# Fitting a nanobody to a charged surface of galectin-4

A surface rich in lysine and arginine, interrupted by carboxylates and a tryptophan, poses a mixed problem: a binder must pair charges and cover nonpolar atoms while compensating for the water it displaces. Here that surface lay on the loops and strands of a galectin domain from pig galectin-4.

Target sequence: YYKPIPGGLRVGMSVYIQGVANEHMKRFFVNFVVGQGPGADVAFHFNPRFDGWDKVVFNSQQDGKWGNEEKKRSMPFRKAPAFELVIMVLPEHYKVVVNGDPFYEFGHRIPVQLVTHLQVDGDLTLQSINFI

Starting nanobody: EVQLVESGGGLVQPGGSLTLSCAASGSTSRINIYAWYRQAPGKKRELVAGITDEGDTKYMDSVKGRFTISRDNAKNSVYLQMNSLRAEDTAVYYCAAIIETPVEDIEYWGQGTLVTVSS

Predicted starting complex, target first:
């Protein structure tokens, strides 16, 4: 999935992602992207990892370079059950909520209004994406 | 590149103790996690214990309170102290090293050392 966010991203929006983490999953990610094409900046990178020690990684990318990695060695996703992922765009941070439980708050590094695209890829089956 | 060499396996009586050692060489400064896995005949390989570069530890339930993982950064070595050994602990024990990357974690494995717990 790689599509424009209708009207662009702004504070007060929430992104609702419903899907299933595959039984053979190693990783999936959600990106808020500035523009499109190779080397586009990533304002928000959300990356559950099941390969090795389970963790969720958060970062940004500017000019092709990853910023300071933030990680939580906790896994809110289970393989096979459908999940609901909510990313709330708040004034100071993105708030991540998984299956109704608050998980993490990632401070803004790139202005929210520069984000134009949502990218979702990796070892998951997407069911729906809604912007509210 | 990372190479891992395990040692310290052998035959031990129930209730006994062993210390497994794993010596790492090569690009060891990038290693984020050391872990011990084991595989008994006819069973899947399972995580026994892990230790992070920040000192956090994790144990499988059946070994908690009996096994202790530790690391010595000066010697690039990781250890598994195994106490109160049981027949069910009989397995080949593998040392693993994990380098965390933005694309895919890189895993290195040793050849394994056999632990047999028998009367």
């Amino acid at each position: 999935y790689y599509k424009p966010i209708p009207g662009g991203l702004r504070v007060g929006m929430s992104v609702y992602i419903q899907g299933v983490a595959n039984e053979h999953m190693k990783r999936f990610f959600v990106n808020f992207v500035v523009g499109q094409g190779p080397g586009a900046d990533v304002a928000f990178h959300f990356n559950p990892r099941f390969d090795g020690w389970d963790k969720v990684v958060f970062n940004s990318q500017q000019d092709g370079k990853w910023g300071n990695e933030e990680k939580k060695r906790s896994m809110p996703f289970r393989k096979a059950p459908a999940f609901e992922l909510v990313i709330m765009v708040l004034p100071e941070h993105y708030k991540v909520v998984v299956n109704g439980d608050p998980f993490y708050e990632f401070g803004h590094r790139i202005p929210v209004q520069l984000v134009t695209h949502l990218q979702v890829d990796g070892d998951l089956t997407l069911q729906s994406i809604n912007f509210i | 590149e990372v190479q891992l060499v395990e040692s310290g396996g052998g035959l031990v009586q129930p209730g006994g103790s062993l210390t497994l050692s794993c010596a790492a060489s090569g690009s060891t400064s990038r290693i984020n996690i050391y872990a011990w896995y084991r595989q008994a005949p006819g069973k899947k390989r399972e995580l026994v214990a892990g230790i992070t570069d920040e000192g956090d530890t994790k144990y499988m339930d059946s070994v908690k309170g009996r096994f202790t993982i530790s690391r010595d950064n000066a010697k690039n070595s990781v250890y598994l102290q195994m106490n109160s050994l049981r027949a069910e602990d009989t397995a080949v024990y593998y040392c693993a090293a994990i380098i965390e990357t933005p694309v895919e974690d890189i895993e290195y494995w040793g050849q394994g050392t056999l632990v047999t717990v028998s009367s």

All structures and binding effects were a prediction model's estimates, presumably reasonable but never measured. Numbering runs sequentially along each chain, and residues belong to the binder unless marked as the target's. Each trial was compared with the incumbent, the best design up to that point.

## Trial 1: T52Q/P102D

T52 in CDR2 and P102 in CDR3 had no assignable partners, because the starting nanobody could not be placed reliably on the target. Introducing T52Q/P102D was predicted to leave binding equally poor. The placement remained uncertain, and the starting design stayed.

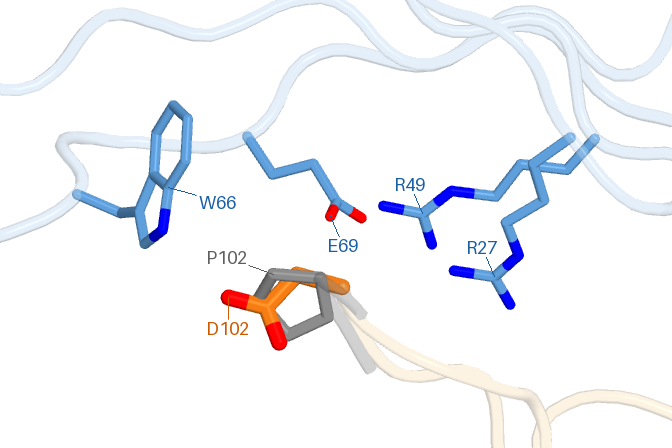
P102D is shown with the old side chain in gray, the new one in orange, and target R27, R49, W66 and E69 in blue. Dashes in these pictures mark polar contacts in a single prediction; the text follows the consensus of the predictions, so the two can differ.

## Trial 2: D56E/V103A

These replacements lengthened an acid in CDR2 and trimmed a valine in CDR3, neither with known contacts. The computed binding call was essentially no change. No dependable interface emerged, and the pair was dropped.

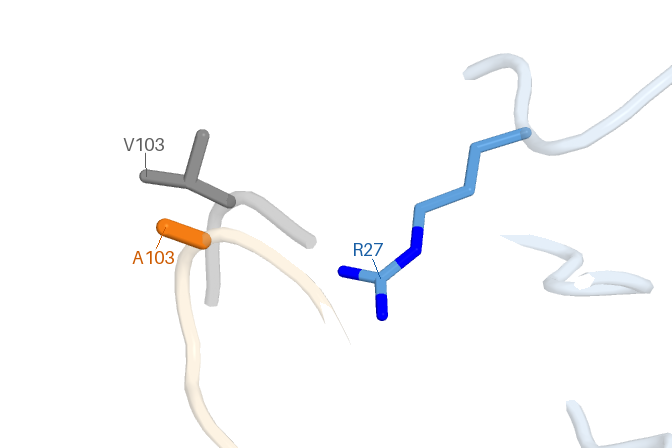
V103A is shown with target R27.

## Trial 3: V103P/E107V

Proline constrained the CDR3 backbone and valine removed a charge, again at positions without defined partners. With V103P/E107V, the binder was modelled as holding the target just as poorly. Its orientation stayed unresolved, and the incumbent stood.

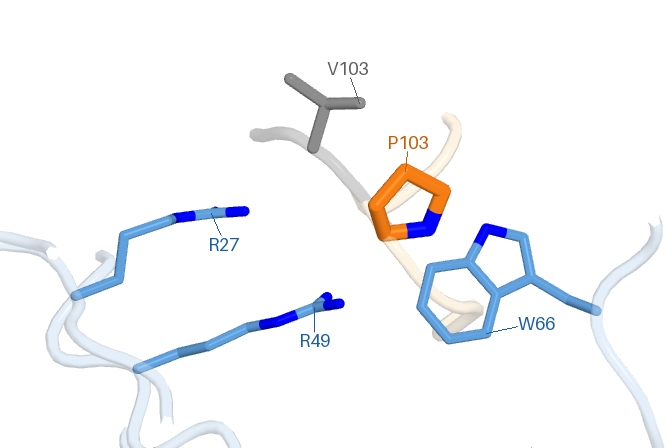
V103P is shown with target R27, R49 and W66.

## Trial 4: E54D/V103A

E54 in CDR2 and V103, both without established contacts, were shortened. Introducing E54D/V103A raised predicted binding, and this design became the incumbent.

In the now defined complex, D54 formed a salt bridge with target R73, and the A103 backbone hydrogen-bonded to target R27. The shorter acid may have positioned its charge well against the arginine. V103A had not helped alongside D56E, which hinted at a role for D54, but neither replacement was tested alone.

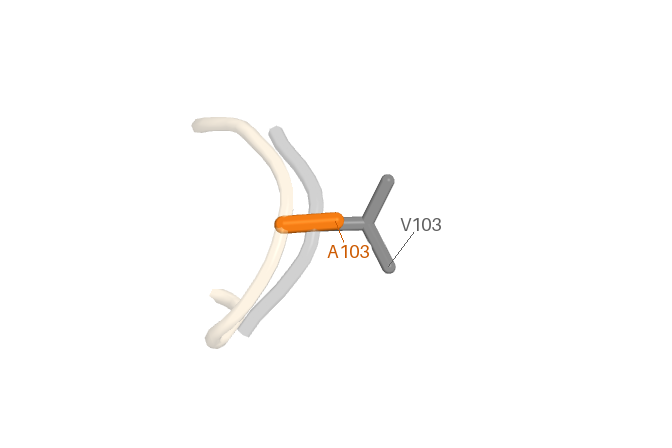
V103A is shown with the old binder laid onto the new pose and no target residue near enough to draw.

## Trial 5: T52Q/P102D

In the new incumbent, T52 rested against target R73, and the P102 backbone hydrogen-bonded to target R49. The computed call for T52Q/P102D was a gain, and both replacements were carried forward.

Q52 still lay against target R73, the D102 backbone bonded to target R27, and A35 met target W53. However, D54 lost its salt bridge, and D102 sat near the like charge of target E69. Better coverage of the tryptophan may have outweighed these costs. The same pair had done nothing in trial 1, so its value apparently depended on the surrounding sequence.

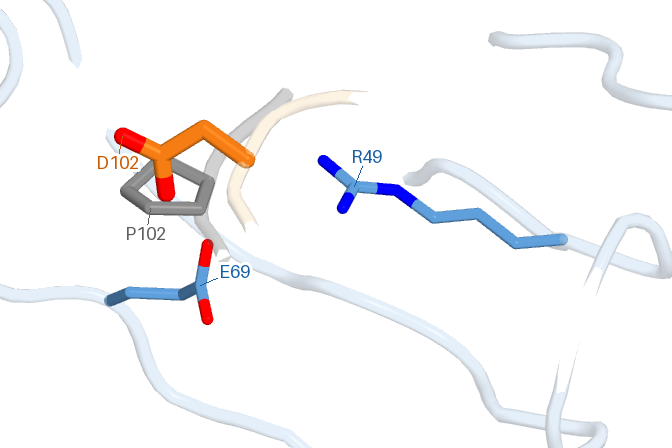
P102D is shown with target R49 and E69.

## Trial 6: D102P/A103P

D102 and A103 both made backbone hydrogen bonds to target R27, with D102 also near target E69. With D102P/A103P, the binder was predicted to hold the target far less firmly, and the incumbent stayed.

No reliable placement survived. Proline lacks a backbone NH and restricts torsion, so two in succession may have distorted the loop. P102 had been compatible with a defined complex in trial 4, which cast more suspicion on P103 or the combination.

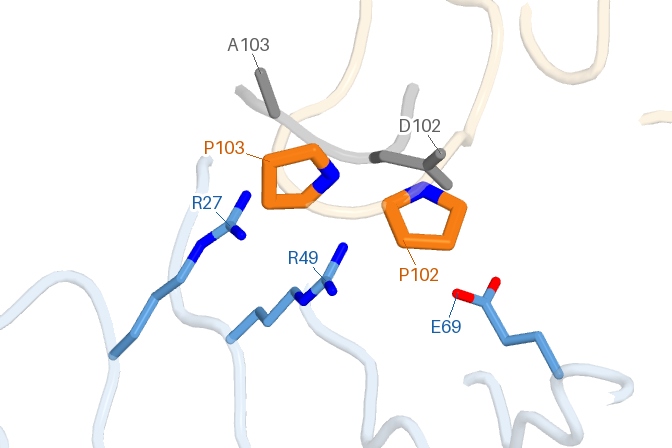
D102P and A103P are shown with target R27, R49 and E69.

## Trial 7: Q52W/D105Q

Q52 leaned on target R73. D105, in CDR3, lay against target G52, hydrogen-bonded to the backbone of target W53 and formed a salt bridge with target K55. Introducing Q52W/D105Q sharply lowered predicted binding, and the pair was discarded.

The complex became uncertain. Neutral glutamine could not preserve the salt bridge, and tryptophan may have crowded the arginine; either could have contributed.

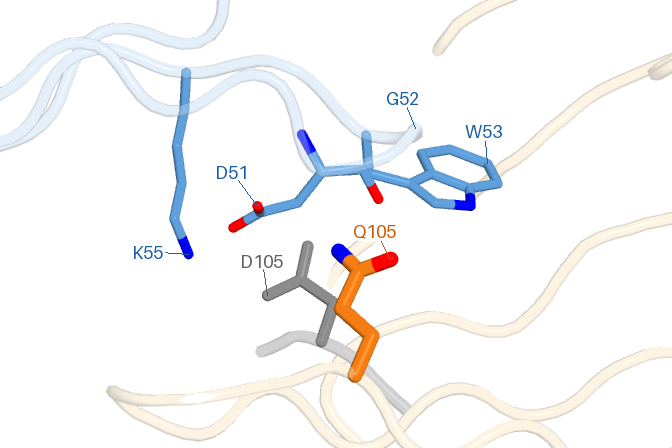
D105Q is shown with target D51, G52, W53 and K55.

## Trial 8: Q52T/A103V

These reversions changed Q52, beside target R73, and A103, whose backbone bonded to target R27. The modelled binding call was about even, so the incumbent remained.

Both contacts persisted. D54 regained its bridge to target R73 and the T101 backbone bonded to target R49, while A35 left target W53. These shifts may have cancelled, and a backbone contact at position 103 could plausibly accommodate either side chain.

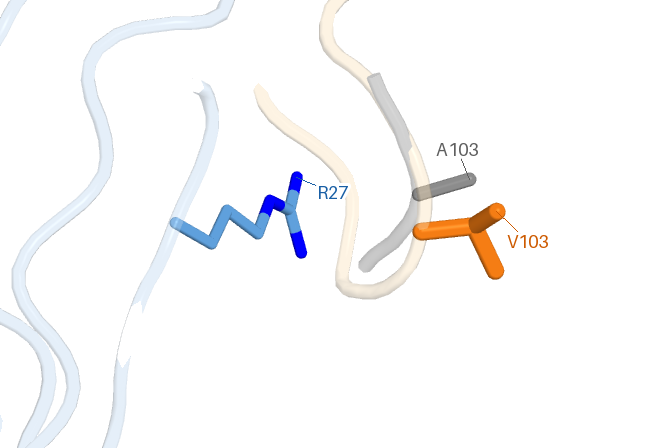
A103V is shown with target R27.

## Trial 9: G50W/E107Y

G50 in CDR2 only grazed target W53, as E107 did target G52. With G50W/E107Y, the binder was expected to hold the target less firmly, and neither aromatic was kept.

W50 pressed against target W53 and R73. Y107 contacted target G52 and W53, hydrogen-bonding to the latter's backbone. Q52 gained a hydrogen bond to target R73, while K58 lost contact with target W53. The added contacts did not explain the decline, although the bulky rings may have disturbed the fit.

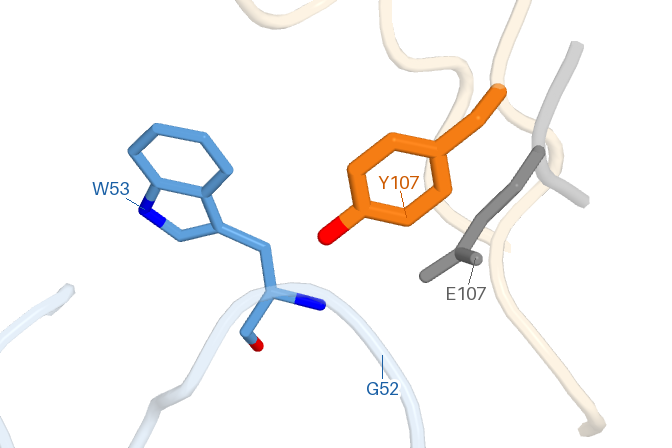
E107Y is shown with target G52 and W53.

## Trial 10: Q52D/D105S

This pair put an acid where Q52 touched target R73 and removed the one that engaged target G52, W53 and K55. Introducing Q52D/D105S greatly weakened computed binding, leaving the incumbent in place.

The binder again could not be positioned with confidence. Both trials that neutralized D105 had ended this way, suggesting that its carboxylate anchored CDR3, though both had also altered position 52.

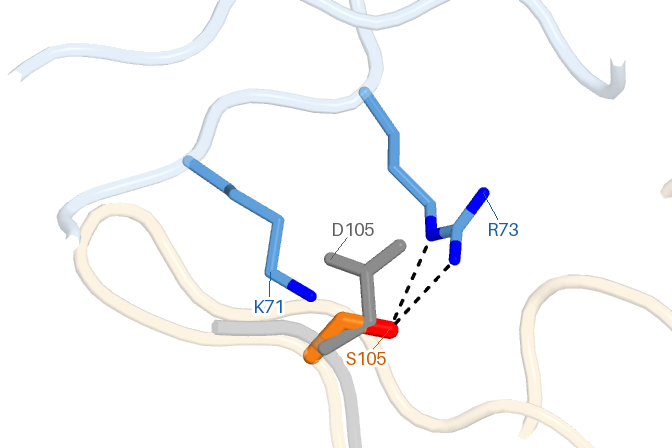
D105S is shown with target K71 and R73, with the old binder laid onto the new pose.

## Trial 11: T57I/E107V

T57 in CDR2 had no consistent partner, and E107 brushed target G52. The predicted call for T57I/E107V was a large gain, making it the incumbent.

I57 likewise made no lasting contact, and V107 only skimmed target D51 and G52. Elsewhere, Q52 settled against target W53 and hydrogen-bonded to it, and D54 recovered its bridge to target R73. Removing a negative charge near target D51 may have eased repulsion, while isoleucine may have steadied CDR2. Their contributions were not separated, and E107V had not rescued the starting design when paired with V103P.

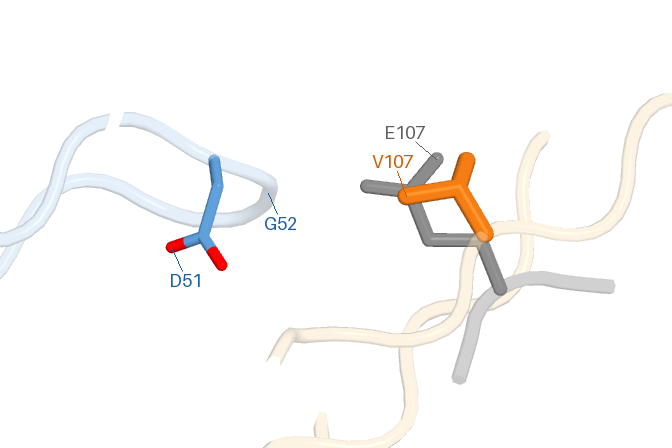
E107V is shown with target D51 and G52.

## Trial 12: N32D/D102P

N32 in CDR1 lightly touched target R73, while D102 lay near target E69 and bonded through its backbone to target R27. With N32D/D102P, the modelled binder held the target far less firmly, and the pair was dropped.

P102 kept the backbone bond, but D32 found no stable partner. Q52 and A35 lost target W53, while Q52 and I33 made new contacts with target R73. This shift away from the tryptophan was a plausible cause.

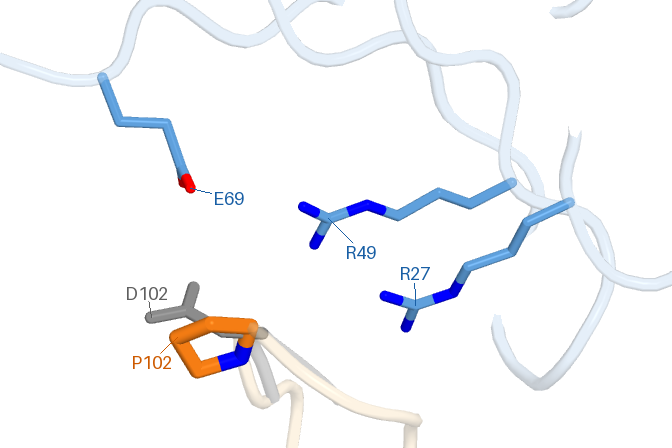
D102P is shown with target R27, R49 and E69.

## Trial 13: Q52T/D102P

The same replacement of D102 was combined with one at Q52, which touched target W53 and R73 and hydrogen-bonded to the former. Introducing Q52T/D102P left predicted binding roughly intact, and the incumbent stayed.

T52 touched both residues without the hydrogen bond, and P102 kept the backbone bond to target R27. A35, K58 and T101 lost contacts with target W53, R73 and R49, respectively, at little apparent cost. Tolerance of P102 here pointed toward N32D as the likelier liability in trial 12.

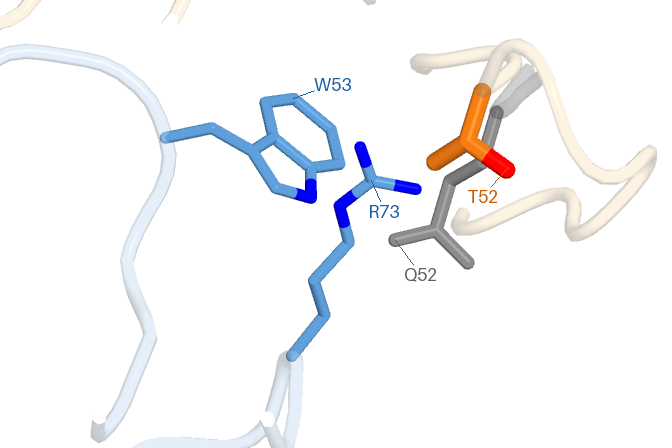
Q52T is shown with target W53 and R73.

## Trial 14: Q52T/A103V

These reversions were repeated with Q52 now touching target W53 as well as R73, and A103 still bonded to target R27. The computed call was again little change, and the incumbent was retained.

T52 touched only target R73, and V103 preserved the backbone bond. I33 met target R73 and E104 met target D51, while A35 left target W53 and K58 lost its bond to target R73. The glutamine's hydrogen bond again appeared dispensable.

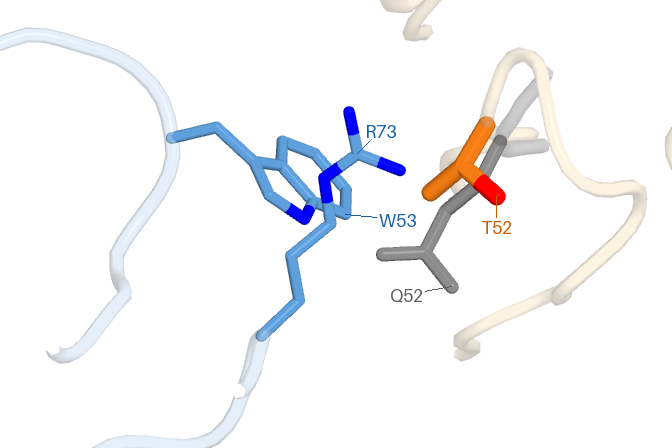
Q52T is shown beside target W53 and R73.

## Trial 15: Q52E/E104W

Q52 engaged target W53 and R73, while E104 in CDR3 formed a salt bridge with target K26 near the like charge of target D51. With Q52E/E104W, the binder was predicted to hold the target less firmly, so neither replacement was kept.

E52 preserved the glutamine's contacts and bridged to target R73, but D54 lost its own bridge. W104 lay against target R27, giving up the lysine pairing. T101 lost backbone bonds to target R27 and R49, although D102 gained one to the latter. Probably the new acid merely displaced another, while the tryptophan cost a charge pair and unsettled CDR3.

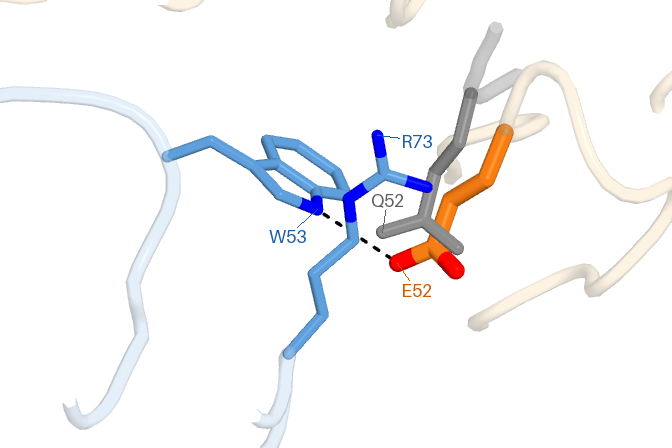
Q52E is shown with target W53 and R73.

## The resulting design and what the target favored

The best design came from trial 11 and carried T52Q/E54D/T57I/P102D/V103A/E107V. It had a confidently modelled interface and far better predicted binding than the start.

Final sequence: EVQLVESGGGLVQPGGSLTLSCAASGSTSRINIYAWYRQAPGKKRELVAGIQDDGDIKYMDSVKGRFTISRDNAKNSVYLQMNSLRAEDTAVYYCAAIIETDAEDIVYWGQGTLVTVSS

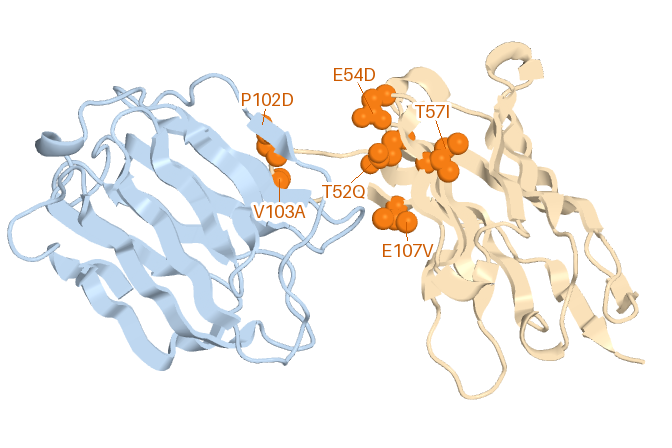
The final complex is shown with the target in pale blue, the binder in pale orange, and side chains that differ from the start as orange spheres.

The predictions favored carboxylates facing the target's basic residues: D53 and D54 at target R73, E100 at target K55, K71 and R73, E104 at target K26, and D105 at target R27 and K55. They also favored a modest aliphatic surround for target W53, supplied by I33, A35, framework L47 and I98. Beside it, either glutamine or threonine served at position 52.

Positions 101–103 held target R27 and R49 through the backbone, accepting aspartate or proline at 102 and alanine or valine at 103. Isoleucine at 57 with valine at 107 was strongly favored despite little direct contact.

The predictions argued against neutralizing D105, placing consecutive prolines at 102 and 103, adding an acid at 32, or introducing large aromatics at 50, 52, 104 or 107. Each of these cautions rested on paired replacements, so none was established for a single position.